# Side-chain edits in a minibinder against a Flavobacteriaceae adhesin-like protein

A loop tyrosine, set between a lysine and a nearby aspartate, marked one end of the site on the target, a surface-adhesin protein E-like domain-containing protein from Flavobacteriaceae. Polar strand residues led from there to a hydrophobic isoleucine–phenylalanine pair. All structures and binding outcomes described here were computed, and none was measured.

Target: MKYLIILFFAFYLNANSQTSDWKLLNENEEYKLFTRDHSDKAAWYKIEYKKIKVNETIFGNKQKIKKILILHKFDCENKMIGTLAEISYDENGDTIDSNDYGKYADLENVIPDSLGEMILFKFCN

Starting binder, 89 residues: ERIDPPLRFDDLTIRVKARDDRFFLYFTHDDDDLPFMVEVTPDDVRSPEAIQRIADQIYDQYPGLFSPSHMRFLLRILNQMYREVRRRQ

Modelled complex:
């Protein structure tokens, strides 16, 4: 409980300090994808599912995901992308899972014709 | 108790067994004939800080075996263990 509150507070402060609105980046029949600035080399991405996405944990527990927030970092010159954090939420706005990748958020070559390639292209241009 | 199916990412396979209040992770790479095992206790996954510490220990103990993407995959598994431990309590 205590650590969950601290984690939410940290993310709230970061989002609040940017004062940027979410910008619609892409939309299909499954979801809307939004972006928000974070820094010169990083941006937030929000996936809002139009229908609840059901995933299953390794223990067989079902997760009903409504929204995912992802913090990506970029190297535009070398066309690389990294994932700093990923948080999922249910339809009530409660956190389902929260991953802070720390030093393992290393930059990787973007995969051709992937969502990551499109995100990189739009961020860097 | 074995958790099926084995978890796969890239060239890494992780087999998970849950016994009593702890988990056992068995790691295999494509060309590795000898799996190695790491024990994960409830204390190892009691908090985000604990999860980071055991992930770092695994990474440091086996130099050259894990890429950053392997470690992100492992962190997701450890976070699910964290949630499961809390659910069982």
């Amino acid at each position: 409980m205590k650590y969950l509150i601290i984690l939410f507070f940290a993310f709230y402060l970061n989002a609040n300090s940017q004062t940027s609105d979410w910008k619609l980046l892409n939309e299909n029949e499954e979801y809307k994808l939004f972006t928000r600035d974070h820094s010169d080399k990083a941006a937030w991405y929000k996936i809002e599912y139009k229908k609840i996405k059901v995933n299953e944990t390794i223990f067989g527990n079902k997760q009903k995901i409504k929204k995912i927030l992802i913090l990506h970092k970029f190297d535009c010159e070398n066309k690389m992308i990294g994932t700093l954090a990923e948080i999922s939420y249910d339809e009530n706005g409660d956190t389902i899972d929260s991953n802070d990748y720390g030093k393992y958020a290393d930059l990787e070559n973007v995969i051709p014709d992937s969502l990551g390639e499109m995100i990189l292209f739009k961020f860097c241009n | 108790e074995r958790i099926d199916p084995p978890l796969r990412f890239d060239d890494l396979t992780i087999r998970v067994k849950a016994r009593d209040d702890r988990f056992f992770l068995y790691f295999t790479h494509d060309d590795d004939d000898l799996p190695f095992m790491v024990e994960v206790t409830p204390d190892d996954v009691r908090s985000p800080e604990a999860i980071q510490r055991i992930a770092d220990q695994i990474y440091d103990q086996y130099p050259g075996l894990f890429s950053p993407s392997h470690m992100r995959f492992l962190l997701r598994i450890l976070n699910q263990m964290y949630r499961e431990v809390r659910r069982r309590q």

The binder met this surface mainly through helix 3. Its residues 68 to 76 lay along target Tyr101, Tyr104 and Asp106, while residues 79 to 84 reached target Asn99, Asp97, Ile58, Phe59 and Asn61. Helix 2 flanked target Tyr104, and binder Ile3, Leu7 and Phe23 helped cover the hydrophobic pair.

Every edit was made in the binder. Each mutant was built on and compared with the current lead, initially the starting sequence, and its edits were carried forward only if it became the lead.

## 1. Positions 49, 87 and 88

The p.Glu49Asp, p.Arg87Asp, p.Arg88Tyr mutant was predicted to bind less strongly than the current lead. Position 49, in helix 2, had no stable contact before or after. The arginines ending helix 3 had grazed target Asn61 and Phe59, which their replacements did not, and binder Ile3 left target Ile58. Added negative charge near an acidic site may also have counted.

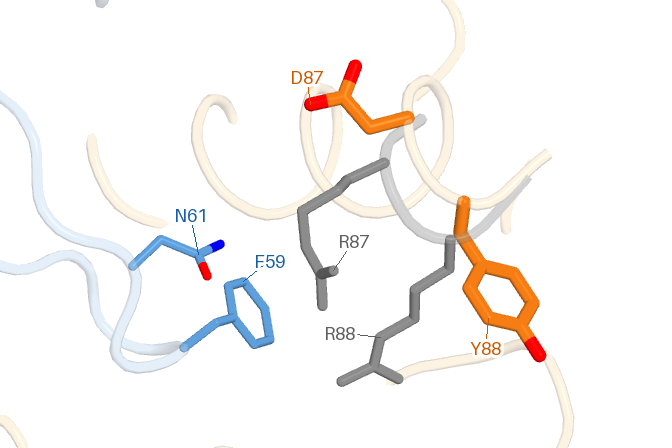
Edits p.Arg87Asp and p.Arg88Tyr near target Phe59 and Asn61, with old side chains gray, new ones orange and target residues blue. The close-ups each come from a single predicted structure, whose polar contacts are dashed; only those that persist from model to model count as bonds in the text.

## 2. Positions 83, 84 and 87

With p.Arg83Lys, p.Glu84Met and p.Arg87Tyr, the binder was predicted to fall far short of the current lead. Lys83 preserved the salt bridge to target Asp97 and the hydrogen bond to the Ile96 backbone. Met84 still lay against target Phe59 but lost the hydrogen bond to Asn61, and Tyr87 made no lasting contact. Binder Ile3 also left the hydrophobic pair. New polar contacts with target Lys103 and Glu108 evidently did not compensate.

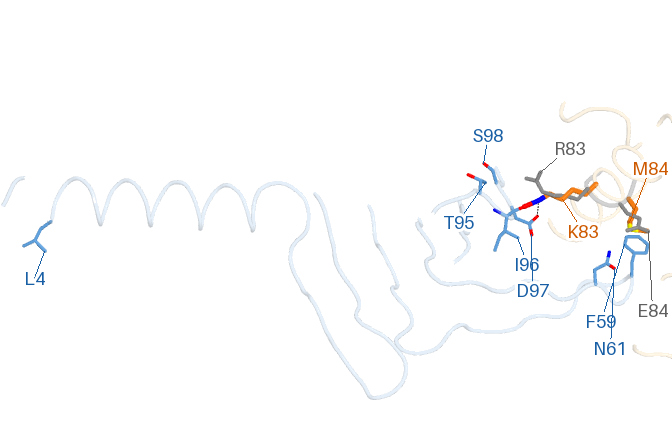
Edits p.Arg83Lys and p.Glu84Met with target Phe59, Asn61, Ile96 and Asp97.

## 3. Position 56

According to the structural model, p.Asp56Thr decreased binding. In helix 2, Asp56 had hydrogen-bonded to target Tyr104, whereas threonine bonded to Lys103. Binder Arg76 also lost its bond to target Tyr101, and binder Ile3 its hydrophobic contacts. A carboxylate probably made the better partner for a tyrosine with a lysine next door.

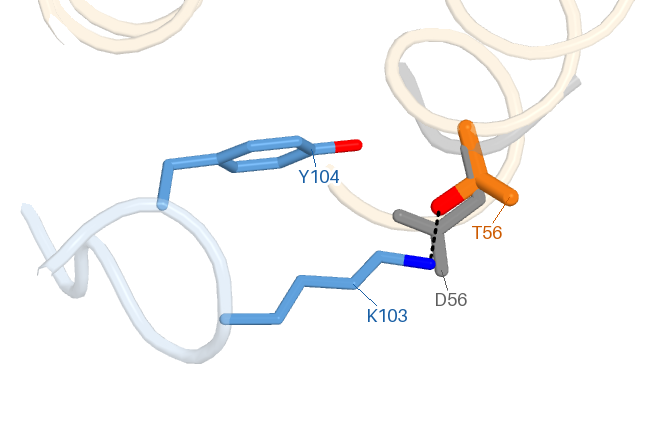
Edit p.Asp56Thr with target Lys103 and Tyr104.

## 4. Positions 80, 84 and 87

The combination p.Gln80Met, p.Glu84Tyr and p.Arg87Glu was a predicted regression from the current lead. Met80 retained contact with target Ile58 but gave up Thr57 and the hydrogen bond to the Ile58 backbone. Tyr84 kept target Phe59 without bonding to Asn61, which Glu87 only brushed. The hydrophobic patch thus seemed to need polar partners at its rim.

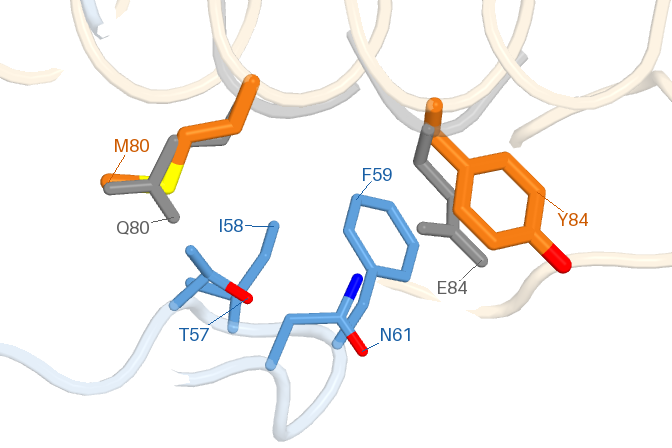
Edits p.Gln80Met and p.Glu84Tyr with target Thr57, Ile58, Phe59 and Asn61.

## 5. Positions 49, 68 and 71

For modelled binding, p.Glu49Trp, p.Pro68Ile and p.Met71Val were jointly detrimental. Trp49 stayed clear of the target. Early in helix 3, Ile68 still touched target Tyr104 and Asp106, and Val71 still touched Tyr104. Binder Asn79 even gained hydrogen bonds, so the contacts did not explain the decline. Beta-branched residues may have suited the helix poorly.

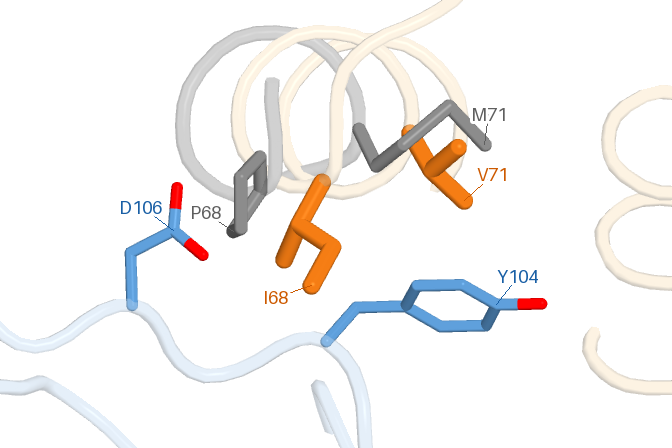
Edits p.Pro68Ile and p.Met71Val with target Tyr104 and Asp106.

## 6. Positions 68, 79 and 83

Edits p.Pro68Asn, p.Asn79Ser and p.Arg83Gln were evaluated together, and the prediction was favorable. Asn68 kept proline's contacts with target Tyr104 and Asp106 and added a hydrogen bond to the aspartate. Ser79 bonded to target Asp97, where asparagine had bonded to Asn99. Gln83 traded arginine's salt bridge and Ile96 backbone bond for hydrogen bonds to target Gln63 and Asp97.

Neutral donors appeared to suit these carboxylates, although no edit could be credited individually. This mutant became the current lead.

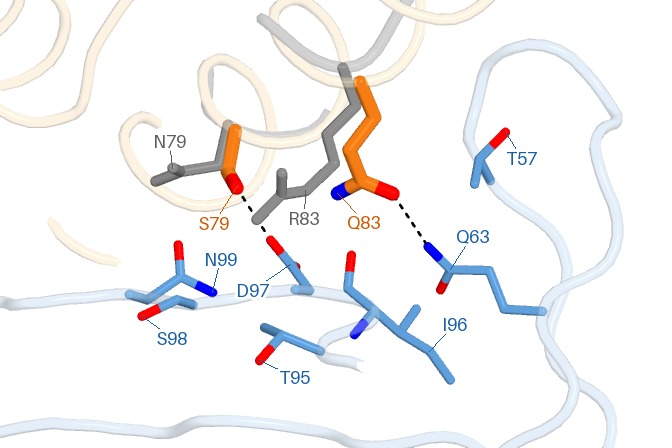
Edits p.Arg83Gln and p.Asn79Ser with target Gln63, Ile96, Asp97 and Asn99.

## 7. Positions 52, 76 and 84

The p.Gln52His, p.Arg76Leu, p.Glu84Tyr mutant was expected to bind less strongly. In helix 2, His52 turned a glancing contact into a hydrogen bond with the target Asp100 backbone. Leu76 rested on target Asn99 and Tyr101 without arginine's bond to the tyrosine, and binder Leu75 left target Tyr104. Tyr84 again lacked the bond to target Asn61, a plausible contributor.

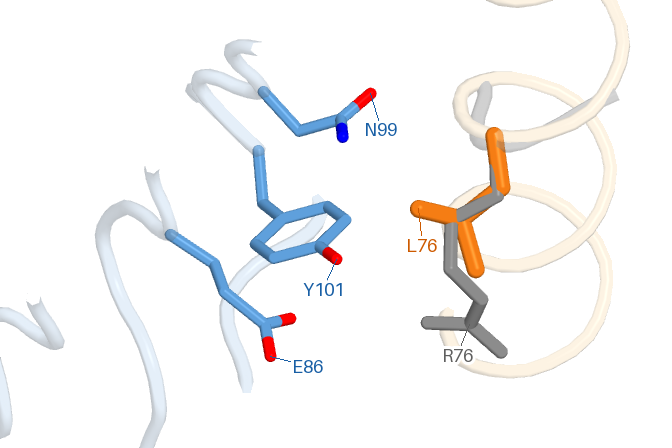
Edit p.Arg76Leu with target Glu86, Asn99 and Tyr101.

## 8. Position 23

With p.Phe23Tyr, the binder was predicted to perform much like the current lead. Either ring, projecting from strand 3, lay against target Phe59, and the added hydroxyl found no target partner. Phenylalanine was retained.

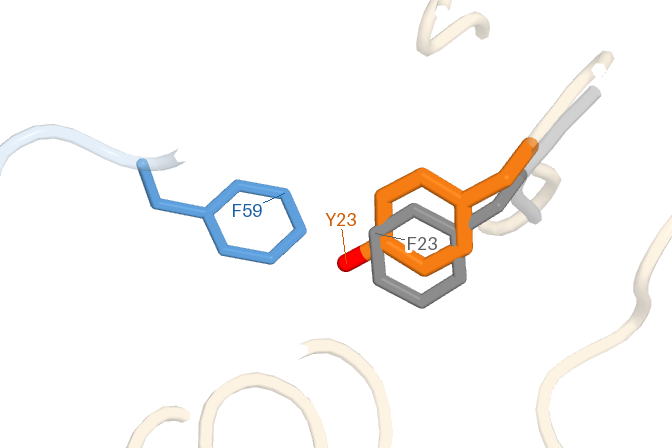
Edit p.Phe23Tyr with target Phe59.

## 9. Position 71

In the model, p.Met71Asp sharply decreased binding. Aspartate still touched target Tyr104, but replaced a nonpolar side chain with a negative charge close to target Asp106. Binder Asn68 and Arg72 both lost their hold on the tyrosine, including the arginine's bond to its backbone. Repulsion and a poorly solvated charge probably disrupted this cluster, outweighing a new salt bridge from binder Asp56 to target Lys103.

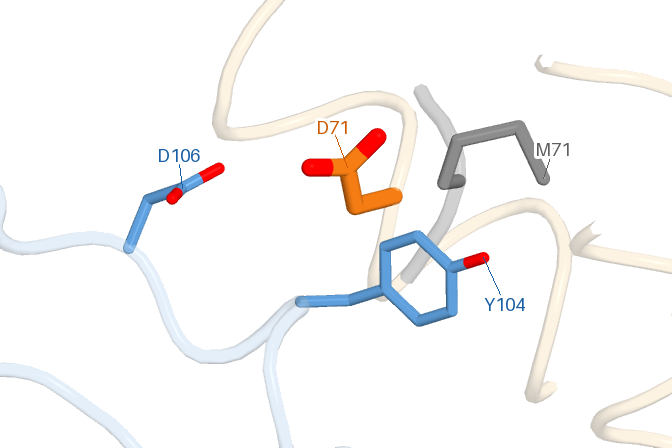
Edit p.Met71Asp with target Tyr104 and Asp106.

## 10. Position 80

Edit p.Gln80Glu brought essentially no predicted change from the current lead. Glutamate, with nearly the same shape, maintained contact with target Thr57 and Ile58 and the hydrogen bond to the Ile58 backbone. Reach and hydrogen bonding seemed to matter more than charge in this exchange. Glutamine stayed.

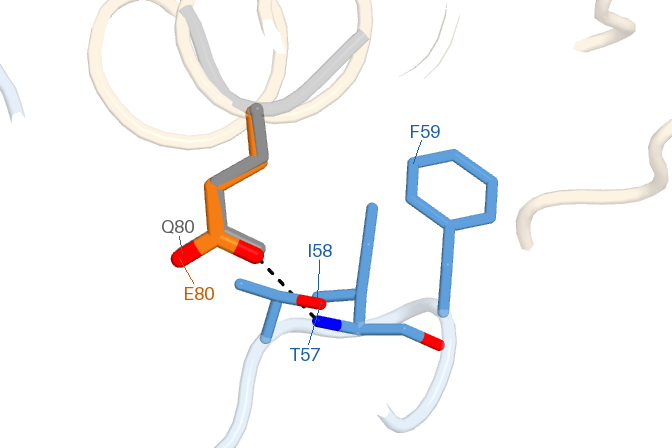
Edit p.Gln80Glu with target Thr57, Ile58 and Phe59.

## 11. Position 76

As far as computed binding went, p.Arg76Pro was beneficial. Proline gave up the hydrogen bond to target Tyr101 and nestled against both Tyr101 and Asn99, while binder Leu75 lost contact with target Tyr104. The contacts alone did not account for the gain, especially as proline usually strains a helix. Its compact ring or a local bend may have improved the fit. The edit was carried into the current lead.

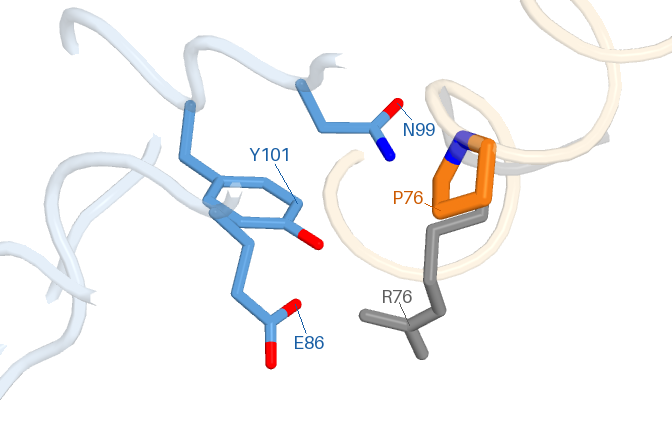
Edit p.Arg76Pro with target Glu86, Asn99 and Tyr101.

## 12. Position 81

Edit p.Met81Ile was evaluated, and the computed effect was about neutral. Both side chains offered target Phe59 a nonpolar surface from helix 3. Binder Ile3 left the hydrophobic pair, but binder Val16 took up contact with both residues, perhaps offsetting the loss. Methionine was kept.

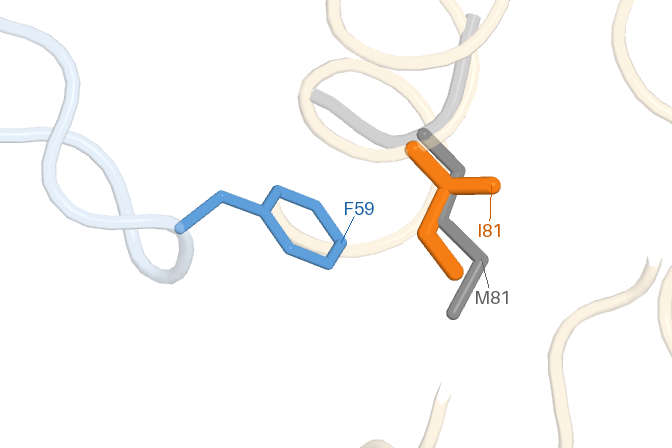
Edit p.Met81Ile with target Phe59.

## 13. Positions 56, 60 and 76

The p.Asp56Ile, p.Asp60Glu, p.Pro76Ile mutant was predicted to bind more weakly. In helix 2, Ile56 could not hydrogen-bond to target Tyr104 and only skimmed it, and Glu60 lost a faint contact with target Lys103. Ile76 touched target Tyr101 but not Asn99. Despite gains elsewhere, the result was consistent with the earlier cost of removing binder Asp56.

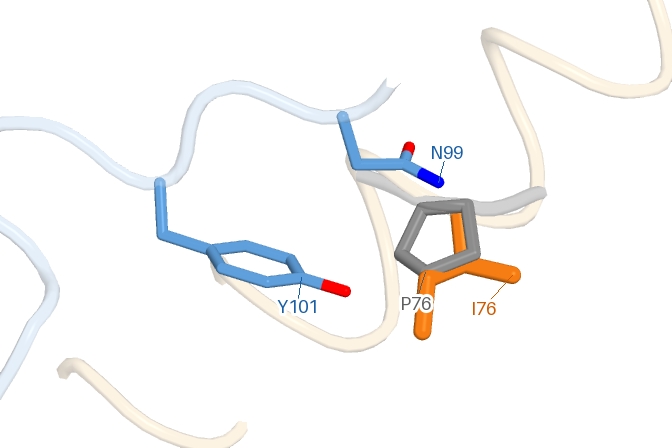
Edit p.Pro76Ile with target Asn99 and Tyr101.

## 14. Positions 75, 76 and 80

Carrying p.Leu75Ile, p.Pro76Arg and p.Gln80Asp, the binder underperformed the current lead in the prediction. Ile75 reached target Tyr104 as well as Tyr101. The restored Arg76 bonded to target Tyr101 and formed a salt bridge with Glu86. Asp80 kept the target Ile58 backbone bond and touched the hydrophobic pair, but sat near the like-charged Asp97. That repulsion, the removal of proline, or both may have outweighed the added contacts.

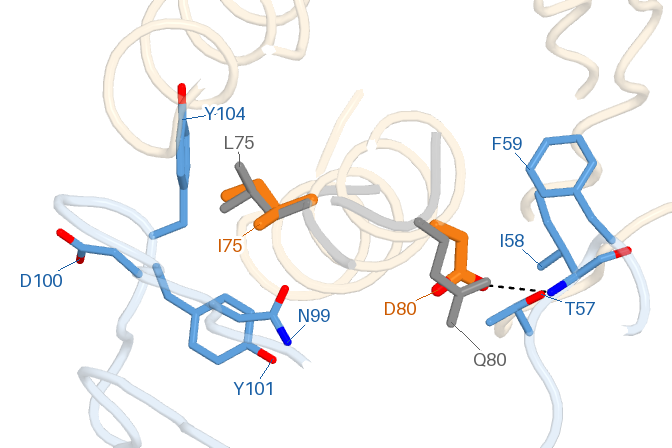
Edits p.Gln80Asp and p.Leu75Ile with target Thr57, Ile58, Phe59, Tyr101 and Tyr104.

## 15. Position 84

The structural model indicated that p.Glu84Trp decreased binding. Tryptophan lay against target Phe59, as glutamate had, but made no hydrogen bond to Asn61. With no other edit involved, this was the clearest sign that a larger hydrophobic surface could not stand in for that bond.

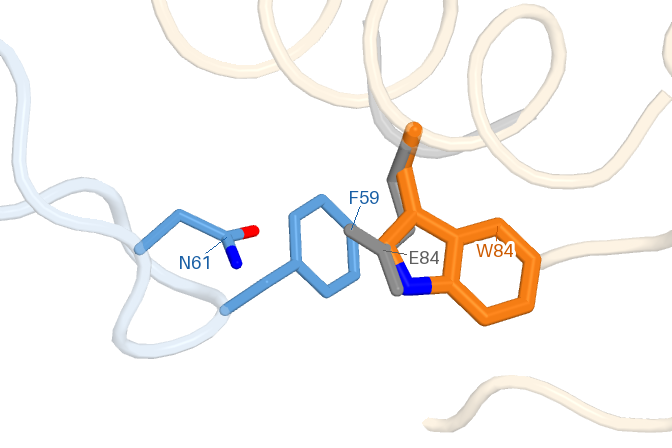
Edit p.Glu84Trp with target Phe59 and Asn61.

## 16. Position 80

Edit p.Gln80Tyr marked a predicted step back from the current lead. The ring spread over target Thr57, Ile58 and Phe59, and the residue hydrogen-bonded to target Asn55, but the bond to the Ile58 backbone disappeared. That anchor was apparently worth more than broader contact.

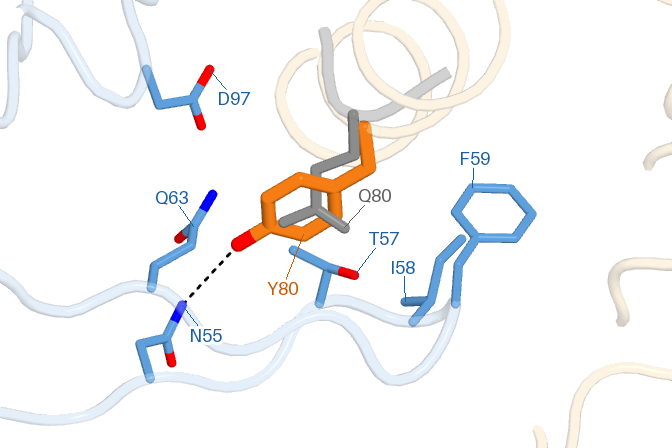
Edit p.Gln80Tyr with target Asn55, Thr57, Ile58 and Phe59.

## 17. Positions 4, 71 and 84

Together, p.Asp4Tyr, p.Met71Phe and p.Glu84Met were strongly detrimental to predicted binding. Tyr4, in the N-terminal loop, gained contact with target Phe59, while neighboring Ile3 left the hydrophobic pair. Phe71 remained against target Tyr104, but binder Pro76 lost target Tyr101. Met84 forfeited the bond to target Asn61. Bulky rings may have unsettled both ends of the interface.

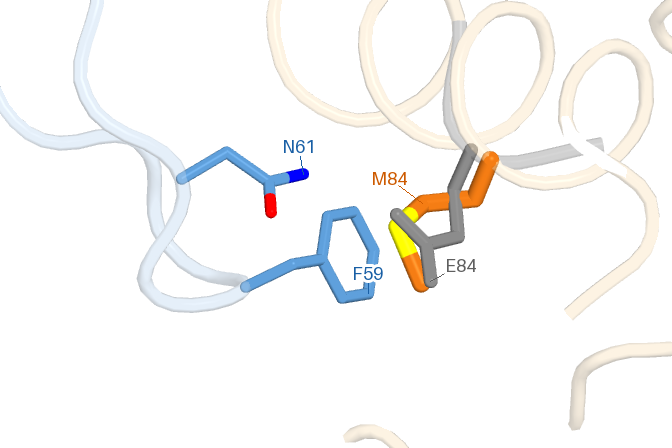
Edit p.Glu84Met with target Phe59 and Asn61.

## 18. Positions 4, 68 and 77

Edits p.Asp4Glu, p.Asn68Ser and p.Ile77Val were assessed together, and the prediction was unfavorable. Glu4 gained contact with target Ile58, which position 77 in helix 3 continued to graze. Ser68 reproduced asparagine's contacts, including the bond to target Asp106. Binder Val16 replaced Ile3 on the hydrophobic pair, and binder Arg72 lost a salt bridge to target Asp106, possibly the more costly change.

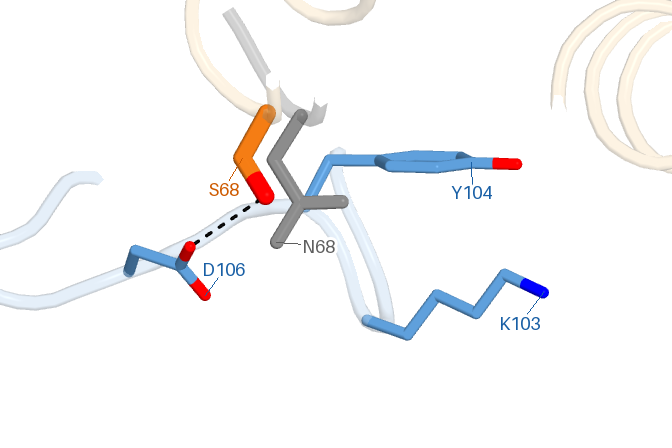
Edit p.Asn68Ser with target Lys103, Tyr104 and Asp106.

## The resulting design and the target's preferences

The best design was mutant 11, which differed from the start by p.Pro68Asn, p.Arg76Pro, p.Asn79Ser and p.Arg83Gln. It was predicted to bind far better than the starting binder, and its modelled interface was of high confidence.

Final binder: ERIDPPLRFDDLTIRVKARDDRFFLYFTHDDDDLPFMVEVTPDDVRSPEAIQRIADQIYDQYPGLFSNSHMRFLLPILSQMYQEVRRRQ

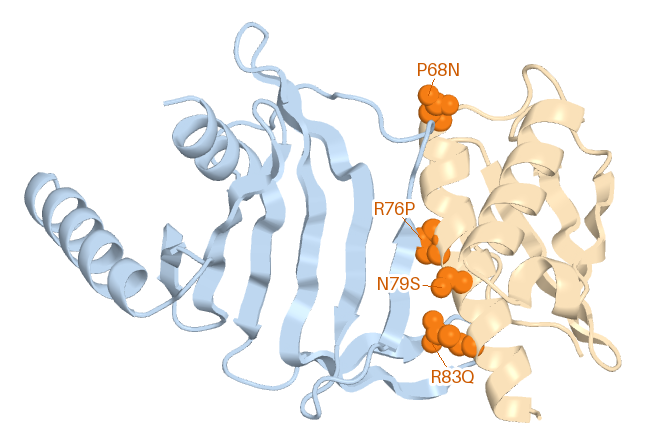
The final complex, with the target pale blue, the binder pale orange and side chains that differ from the start shown as orange spheres.

Around target Tyr104, the predictions favored binder Asp56 as a hydrogen-bond partner, with Tyr59 and the flexible, nonpolar Met71 against the tyrosine. Binder Arg72, never edited, bonded to the target Tyr104 backbone and formed salt bridges with target Asp106 and Glu108. Binder Leu75 and the compact Pro76 covered target Tyr101. Neutral polar residues at binder positions 68, 79 and 83 were favored as a set, bonding to target Asp106, Asp97 and Gln63.

At target Ile58 and Phe59, the predictions favored nonpolar cover from binder positions 3, 7, 23 and 81, with conservative changes tolerated at the last two. The rim called for hydrogen bonds, from glutamine or glutamate at binder position 80 to the target Ile58 backbone and from binder Glu84 to target Asn61. The changes to avoid were a negative charge at binder position 71, loss of binder Asp56, and large hydrophobic side chains that gave up the hydrogen bonds at binder positions 80 and 84.